The nanobody covered a surface made of strands, short helical stretches and loops on the microcin J25-processing protein McjB C-terminal domain-containing protein from Actinomycetes. Much of this surface was nonpolar, with arginines along one side.

Target sequence: MNRPLDAARPRLSPRRRLPARTAVAAACLLARLSPRHLRAVLSLLRRGARPATHDQALAARRDVTATSTLCAGRYCLQRSLAVVLLCRLRGTWPAWCTGVRMPPFAAHAWVEVDGRPVGEPEDVATYHVLITVPPK

Starting nanobody: QVQLVESGGGLVRPGGSLRLSCAASGSIADFEQVGWYRQAPGKQRELVARILISGIIDYADSVKGRFTISRDNAKNAVYLQMNSLKPEDTAVYYCNAENFFRREGDYWGQGTQVTVSS

In silico complex, binder last:
Amino acid sequence: MNRPLDAARPRLSPRRRLPARTAVAAACLLARLSPRHLRAVLSLLRRGARPATHDQALAARRDVTATSTLCAGRYCLQRSLAVVLLCRLRGTWPAWCTGVRMPPFAAHAWVEVDGRPVGEPEDVATYHVLITVPPK
Amino acid sequence: QVQLVESGGGLVRPGGSLRLSCAASGSIADFEQVGWYRQAPGKQRELVARILISGIIDYADSVKGRFTISRDNAKNAVYLQMNSLKPEDTAVYYCNAENFFRREGDYWGQGTQVTVSS
């Protein structure tokens, strides 16, 4: 295998694929909630979870992106929620965040560990956080 | 669902003031943004002022120092105090409440005309 692209790699096993698909499905439902309700539900789901490491959050993110078709315009919210939910199934919690950049205006959703966005471009660290549900 | 209704527009001379009000039919406290946009004839709708759910307020450069946005969550209202009005401020002004990540999260009023003319 001399190709650098992930597309050339083996697909996820059923053991990894099913929980990731479940997390994506649940994330799509949660994405319908108002910001207040979403914060409340995530705060409840966080209970009992240990703080995630960066590697744990990144592994969850990779599993989510390997099993999910991208949706234009709503992908980052659903992706960030799926990553958090998959981490929770694995006993951990990264910080879930939404935020904005100005100027120019842009809104984004992501997960962080120790204040560092996971699997995101460097400029996400400069966003003003609007909503967060951190570990513990 | 929330309905937004603007009021307070009208005709005013340059240098004058107007106060716009936006009444919401329900709670606006849970929106990621509430704000005011305007559209002049032949131009695209542009941001005037917004309040983010974090409390940060963002003004268009053309109105900084002259306009002040505020909100009253108990009354489900958003206000725009417009001072030192210029002919360039002539537009239809729209109240907005928005959630950035949801397709059905954007609500707009019908607009109120502001005309600044001698």

All structures and binding effects here were computed, and none has been tested by experiment. Numbering is sequential along each chain and follows no antibody scheme.

In the starting model, the binder's CDR1 met the target from Ser34 to Arg36, CDR2 lay against target Met102, Phe105, His128 and Leu130, and CDR3 placed two phenylalanines near target Ala107. Each variant was compared with its parent, the best design up to that point.

Changing Arg50 to Phe, Ile53 to Tyr and Phe100 to Ile was strongly disfavored by the calculation. In the parent, Arg50 rested on target Phe105, Ile53 on target Leu130, and Phe100 on both, plus target Val100 and Ala107. The variant could not be placed reliably, and no single substitution could be blamed.

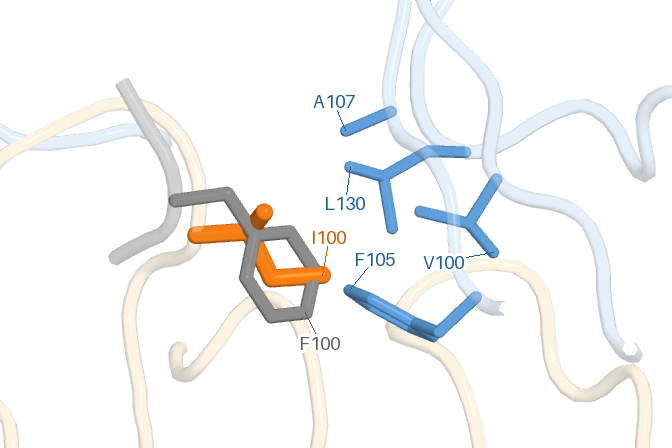
Phe100 to Ile, with the old side chain in gray, the new one in orange, and target Val100, Phe105, Ala107 and Leu130 in blue. The close-ups each come from a single predicted structure, whose polar contacts are dashed; the text counts only contacts that most of the models share.

Phe100 to Tyr alone ranked far worse. Tyrosine kept the same target neighbors, so lost contacts did not explain the result. Its hydroxyl may have been costly to bury among nonpolar side chains.

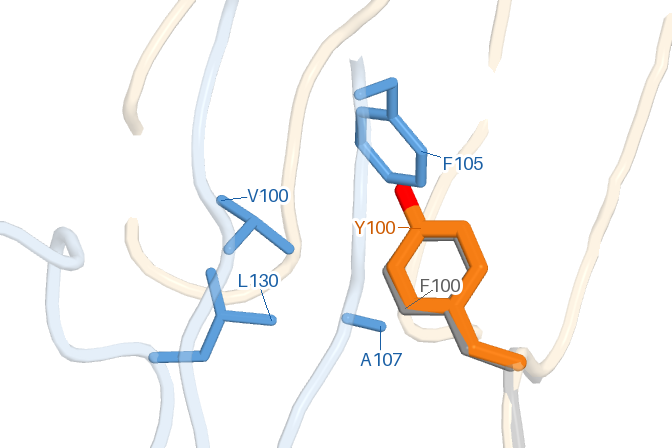
Phe100 to Tyr among target Val100, Phe105, Ala107 and Leu130.

With Asp30 to Leu, Arg50 to Pro and Leu52 to Arg, predicted affinity decreased sharply. Asp30 had hydrogen-bonded to target Ser34 and the backbone of target Arg36, which a leucine side chain cannot do, and Leu52 had lain against target Leu130. No dependable model emerged to show which substitution mattered.

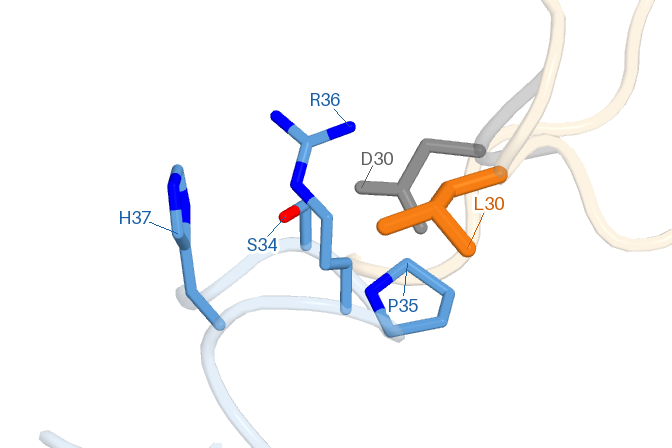
Asp30 to Leu, laid onto the parent's pose, beside target Ser34, Pro35, Arg36 and His37.

Phe100 to Met was computed to be highly unfavorable, and its position on the target was uncertain. Methionine is nonpolar but flexible and has no ring. Together with the tyrosine result, this suggested that the patch around target Phe105 preferred a flat, wholly nonpolar ring.

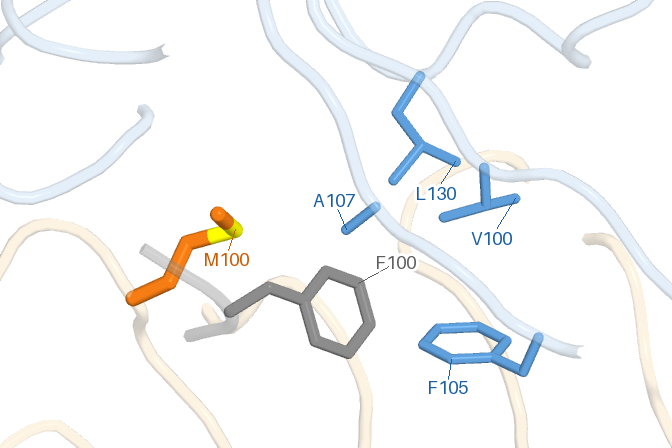
Phe100 to Met, overlaid on the parent's pose, with target Val100, Phe105, Ala107 and Leu130.

Ser54 to Asn ranked better and became the parent. Serine had hydrogen-bonded to target His128, whereas asparagine bonded to the backbone of target Val129 and stayed against target Leu130. The longer amide probably reached the strand's backbone more easily.

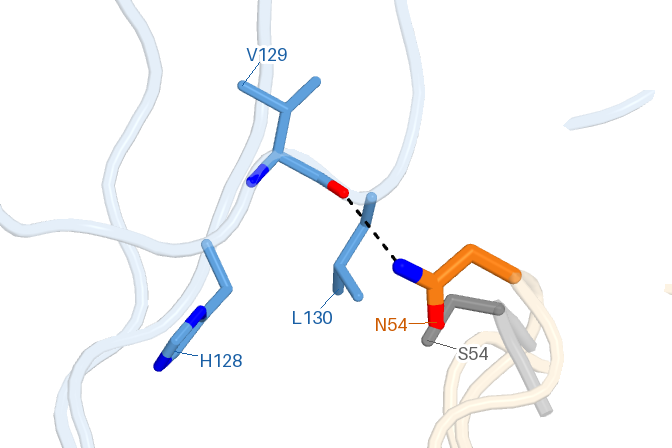
Ser54 to Asn beside target His128, Val129 and Leu130.

Pairing Asp30 to Glu with Phe101 to Leu greatly decreased predicted affinity. Glu30 formed a salt bridge with target Arg36 but lost the hydrogen bonds to that residue's backbone and to target Ser34. Leu101 kept most of the ring's neighbors, exchanging target Cys76 for Ala109, and binder Arg102 gained a hydrogen bond to the backbone of target Leu33. Either substitution could have carried the cost.

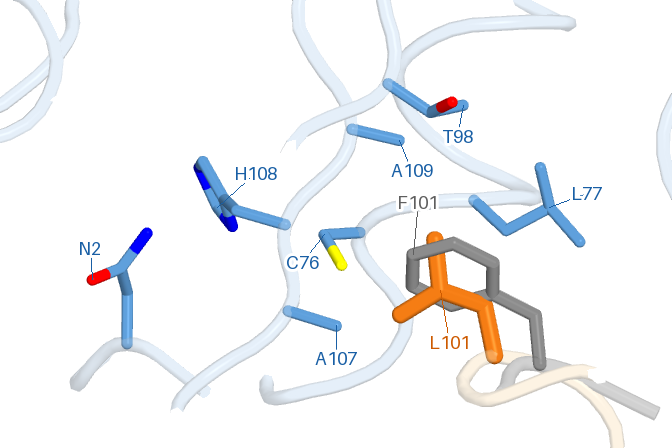
Phe101 to Leu among target Cys76, Leu77, Thr98, Ala107, His108 and Ala109.

The calculation heavily disfavored Ala29 to Asp, Arg50 to Pro and Arg102 to Asn. Binder position 29 still only grazed target Arg36, while position 50 traded target Phe105 for Met102. Asn102 lost the arginine's faint contact with target Arg32 through Ser34. Proline may also have strained the binder's backbone, though its effect was not isolated.

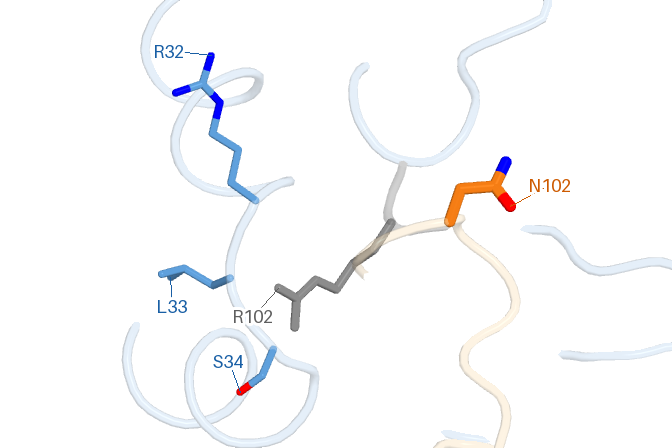
Arg102 to Asn near target Arg32, Leu33 and Ser34.

Phe101 to Val ranked far worse than the parent. The ring had spanned target Cys76, Leu77, Thr98, Ala107 and His108. The variant had no trustworthy pose, but a short, branched side chain probably could not fill that space.

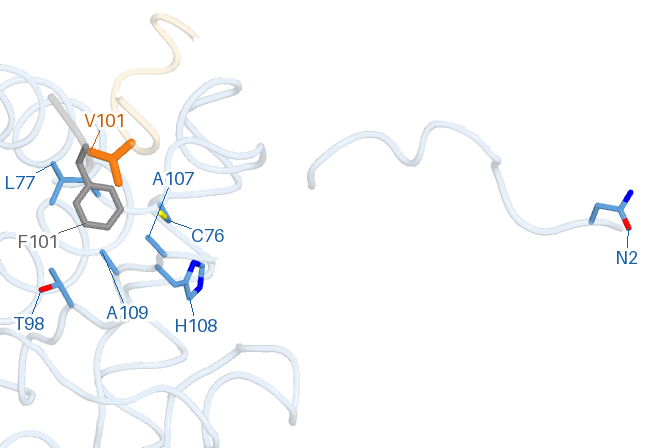
Phe101 to Val with target Cys76, Leu77, Thr98, Ala107, His108 and Ala109.

Leu52 to Lys, Asn99 to Tyr and Arg103 to Tyr were together computed to be very unfavorable. Leu52 had touched target Leu130 and Asn99 target Pro35, while Arg103 had no steady partner. Without a reliable model of the new complex, the cause remained open.

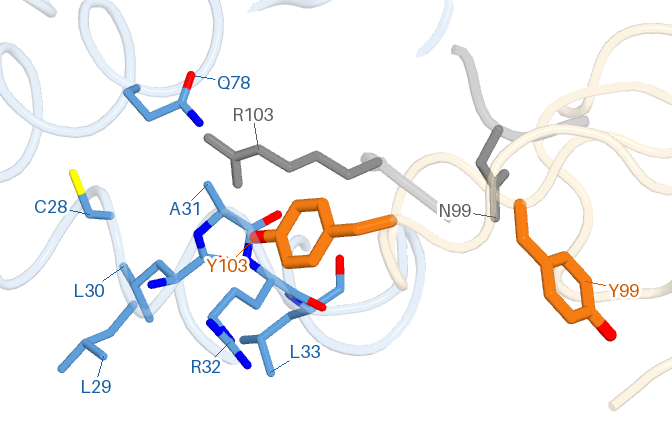
Arg103 to Tyr and Asn99 to Tyr, laid onto the parent's pose, near target Cys28 through Leu33 and Gln78.

Predicted affinity decreased steeply with Ile53 to Glu and Arg102 to Gly. Glu53 exchanged packing against target Ile131 for a salt bridge with target Arg39, and Gly102 made no lasting contact. Binder Leu52 came away from target Leu130, although binder Phe101 picked up target Ala109. The new charge pair apparently did not offset the lost packing or a more flexible CDR3.

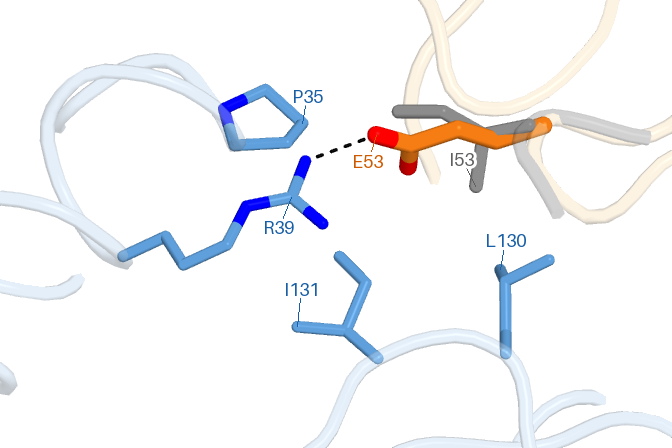
Ile53 to Glu with target Pro35, Arg39, Leu130 and Ile131.

A variant combining Asp58 to Tyr, Phe100 to Trp and Phe101 to Val was strongly disfavored by the calculation. It altered both CDR3 rings and the residue lying against target Met102, and it found no convincing placement. Val101 had already been very costly alone, so little could be concluded about the other two.

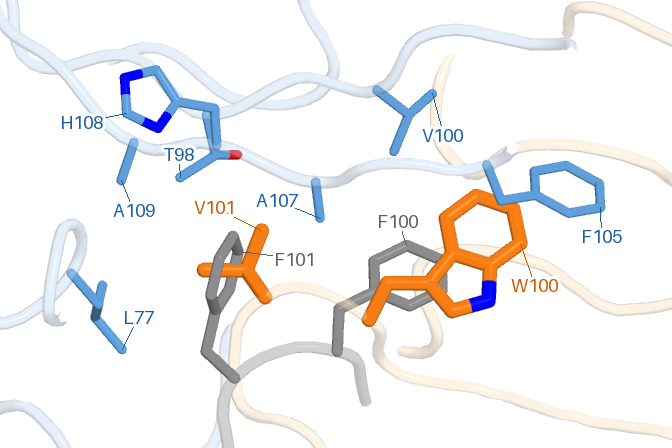
Phe101 to Val and Phe100 to Trp among target Leu77, Thr98, Val100, Phe105 and Ala107.

Glu32 to Asp with Asn99 to Arg increased predicted affinity, and both were carried forward. The shorter Asp32 eased away from target Pro35, only brushing it and target Ile131, while Arg99 lay along target Ser34 as well as Pro35. Binder Arg102 gained hydrogen bonds to the backbone of target Ala31 and Leu33. The pair may have let CDR3 settle more closely against this edge.

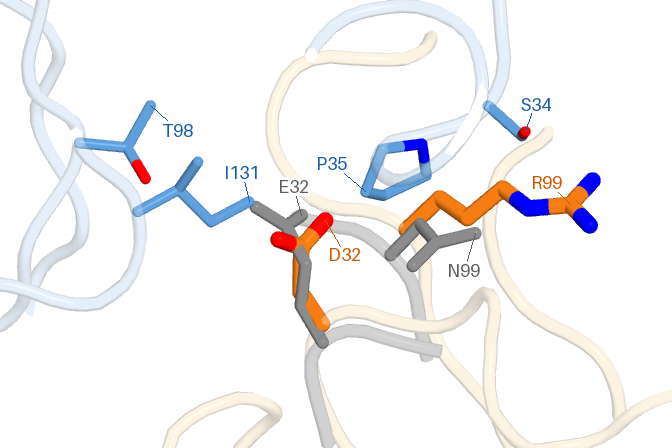
Glu32 to Asp and Asn99 to Arg near target Ser34, Pro35, Thr98 and Ile131.

Leu52 to Gln plus Asp58 to Asn ranked far worse than this new parent. The original residues had contacted target Leu130 and Met102, respectively. A polar amide may have suited target Leu130 poorly, but the pose was too uncertain to tell.

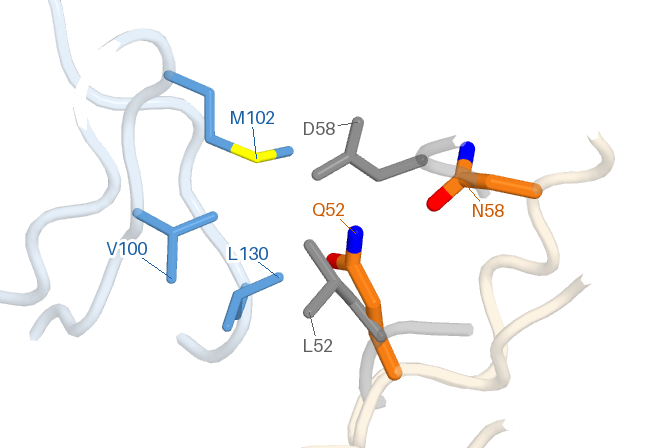
Leu52 to Gln and Asp58 to Asn beside target Val100, Met102 and Leu130.

Phe101 to His caused a large decrease in predicted affinity and left no well-defined complex. Histidine keeps a ring, but a smaller, more polar one. As with valine, the likely reading was that the site between target Leu77 and Ala107 preferred a large nonpolar side chain.

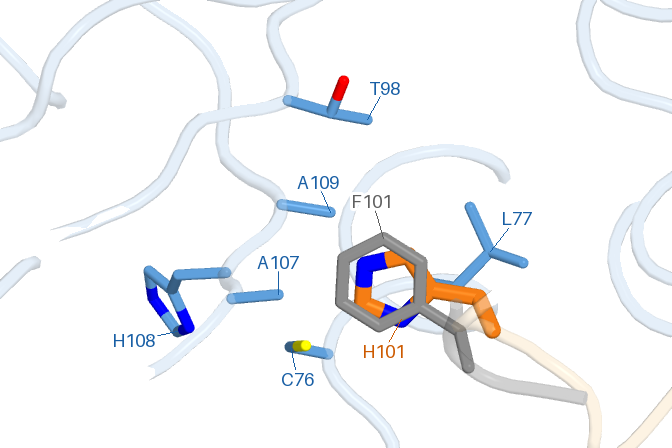
Phe101 to His, overlaid on the parent's pose, with target Cys76, Leu77, Thr98 and Ala107 through Ala109.

Ser27 to Lys with Asp30 to Pro was computed to be highly unfavorable. Ser27 had only skimmed target Arg36, whereas Asp30 had hydrogen-bonded to that arginine's backbone and to target Ser34. A proline side chain cannot make those bonds, and lysine could repel the arginine, but no reliable pose supported either explanation.

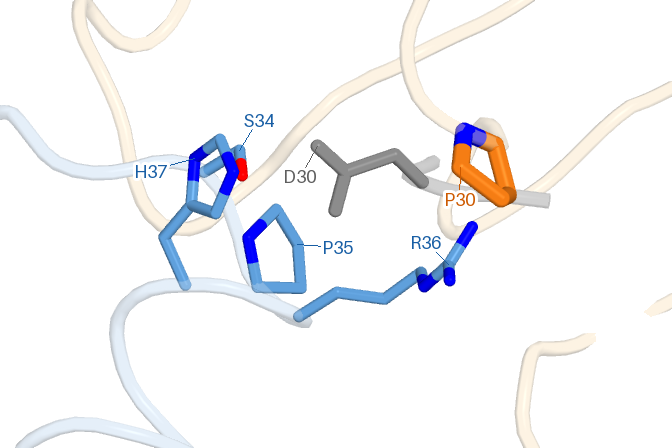
Asp30 to Pro, laid onto the parent's pose, beside target Ser34, Pro35, Arg36 and His37.

On its own, Asp58 to Asn was heavily disfavored by the calculation. Its contact with target Met102 became marginal, while binder Phe100 gained contact with target Val100. These small shifts did not explain so large an effect. Since the two side chains are similar in size, the negative charge may have mattered.

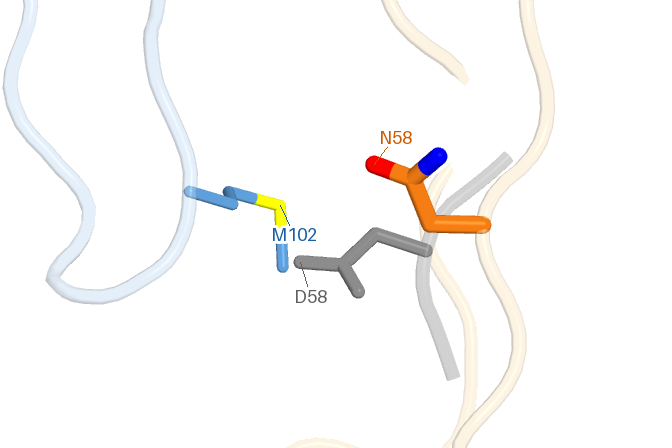
Asp58 to Asn next to target Met102.

Leu52 to Phe, Ile57 to Leu and Arg102 to Gln were favored by the calculation, and all three entered the parent. Where Leu52 had touched only target Leu130, Phe52 also reached target Val100, Met102 and Phe105, a plausible gain from a broad ring on a nonpolar surface. Binder position 57 made no steady target contact before or after. Gln102 hydrogen-bonded to the backbone of target Arg32 and Leu33, in place of Ala31 and Leu33.

In the same variant, binder Asp30 exchanged its packing and backbone bond with target Arg36 for a salt bridge, and settled against target Ser34. Binder Asp32 closed on target Pro35, and binder Ile53 left target Leu130. The gain could not be assigned to any one substitution.

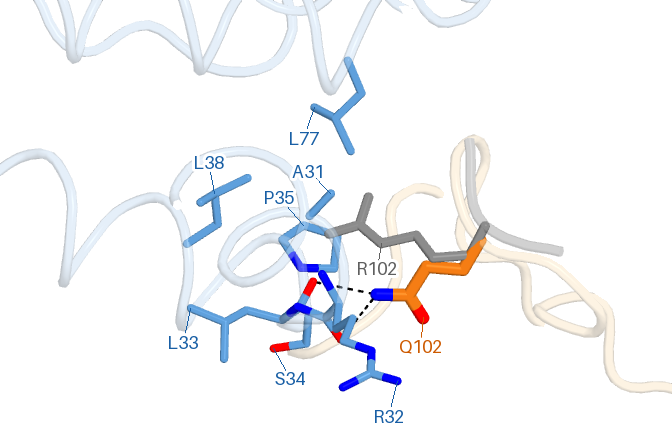
Arg102 to Gln with target Ala31 through Pro35, Leu38 and Leu77.

Arg50 to Lys with Arg99 to Val ranked worse. Lys50 kept only a trace of the contact with target Phe105, Val99 still rested on target Pro35, and binder Ala29 lost target Arg36. Arginine's flat guanidinium group may have suited the target's ring better than lysine did, but neither substitution was tried alone.

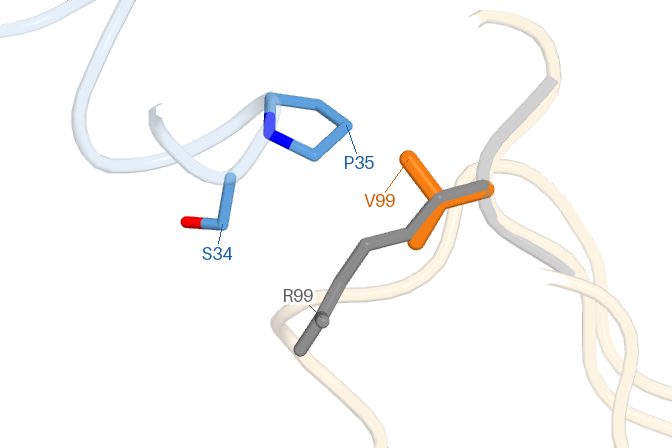
Arg99 to Val beside target Ser34 and Pro35.

The best design overall ranked far better than the start. It carried Glu32 to Asp, Leu52 to Phe, Ser54 to Asn, Ile57 to Leu, Asn99 to Arg and Arg102 to Gln, and its interface was modeled with confidence.

Final nanobody: QVQLVESGGGLVRPGGSLRLSCAASGSIADFDQVGWYRQAPGKQRELVARIFINGILDYADSVKGRFTISRDNAKNAVYLQMNSLKPEDTAVYYCNAERFFQREGDYWGQGTQVTVSS

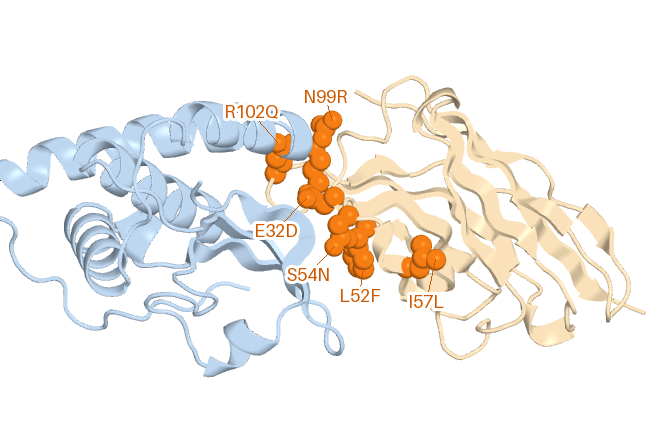
The whole final complex, with the target in pale blue, the binder in pale orange and the side chains that differ from the start as orange spheres.

The predictions favored a binder with a nonpolar, aromatic center. Binder Phe100 covered target Val100, Phe105, Ala107 and Leu130, and binder Phe101 occupied the site lined by target Cys76, Leu77, Thr98 and Ala107 through Ala109. Binder Phe52 and Ile53 extended this cover to target Met102 and Ile131.

Around that center, the clearest predicted preferences were for binder Asn54, bonding to the backbone of target Val129, and binder Asp58 beside target Met102. Support for the rest came only from combined substitutions, as it did for Phe52 and Ile53. The binder had Asp30 at target Ser34 and Arg36, Asp32 and Arg99 at target Pro35, Arg50 on target Phe105, and a long hydrogen-bond donor at position 102 reaching the target backbone near Leu33.

The calculations argued against shrinking either CDR3 phenylalanine, making either more polar, or neutralizing binder Asp58. With less certainty, they also argued against proline at binder positions 30 and 50, polar or charged side chains at 52, and trading the packing at 53 for a salt bridge.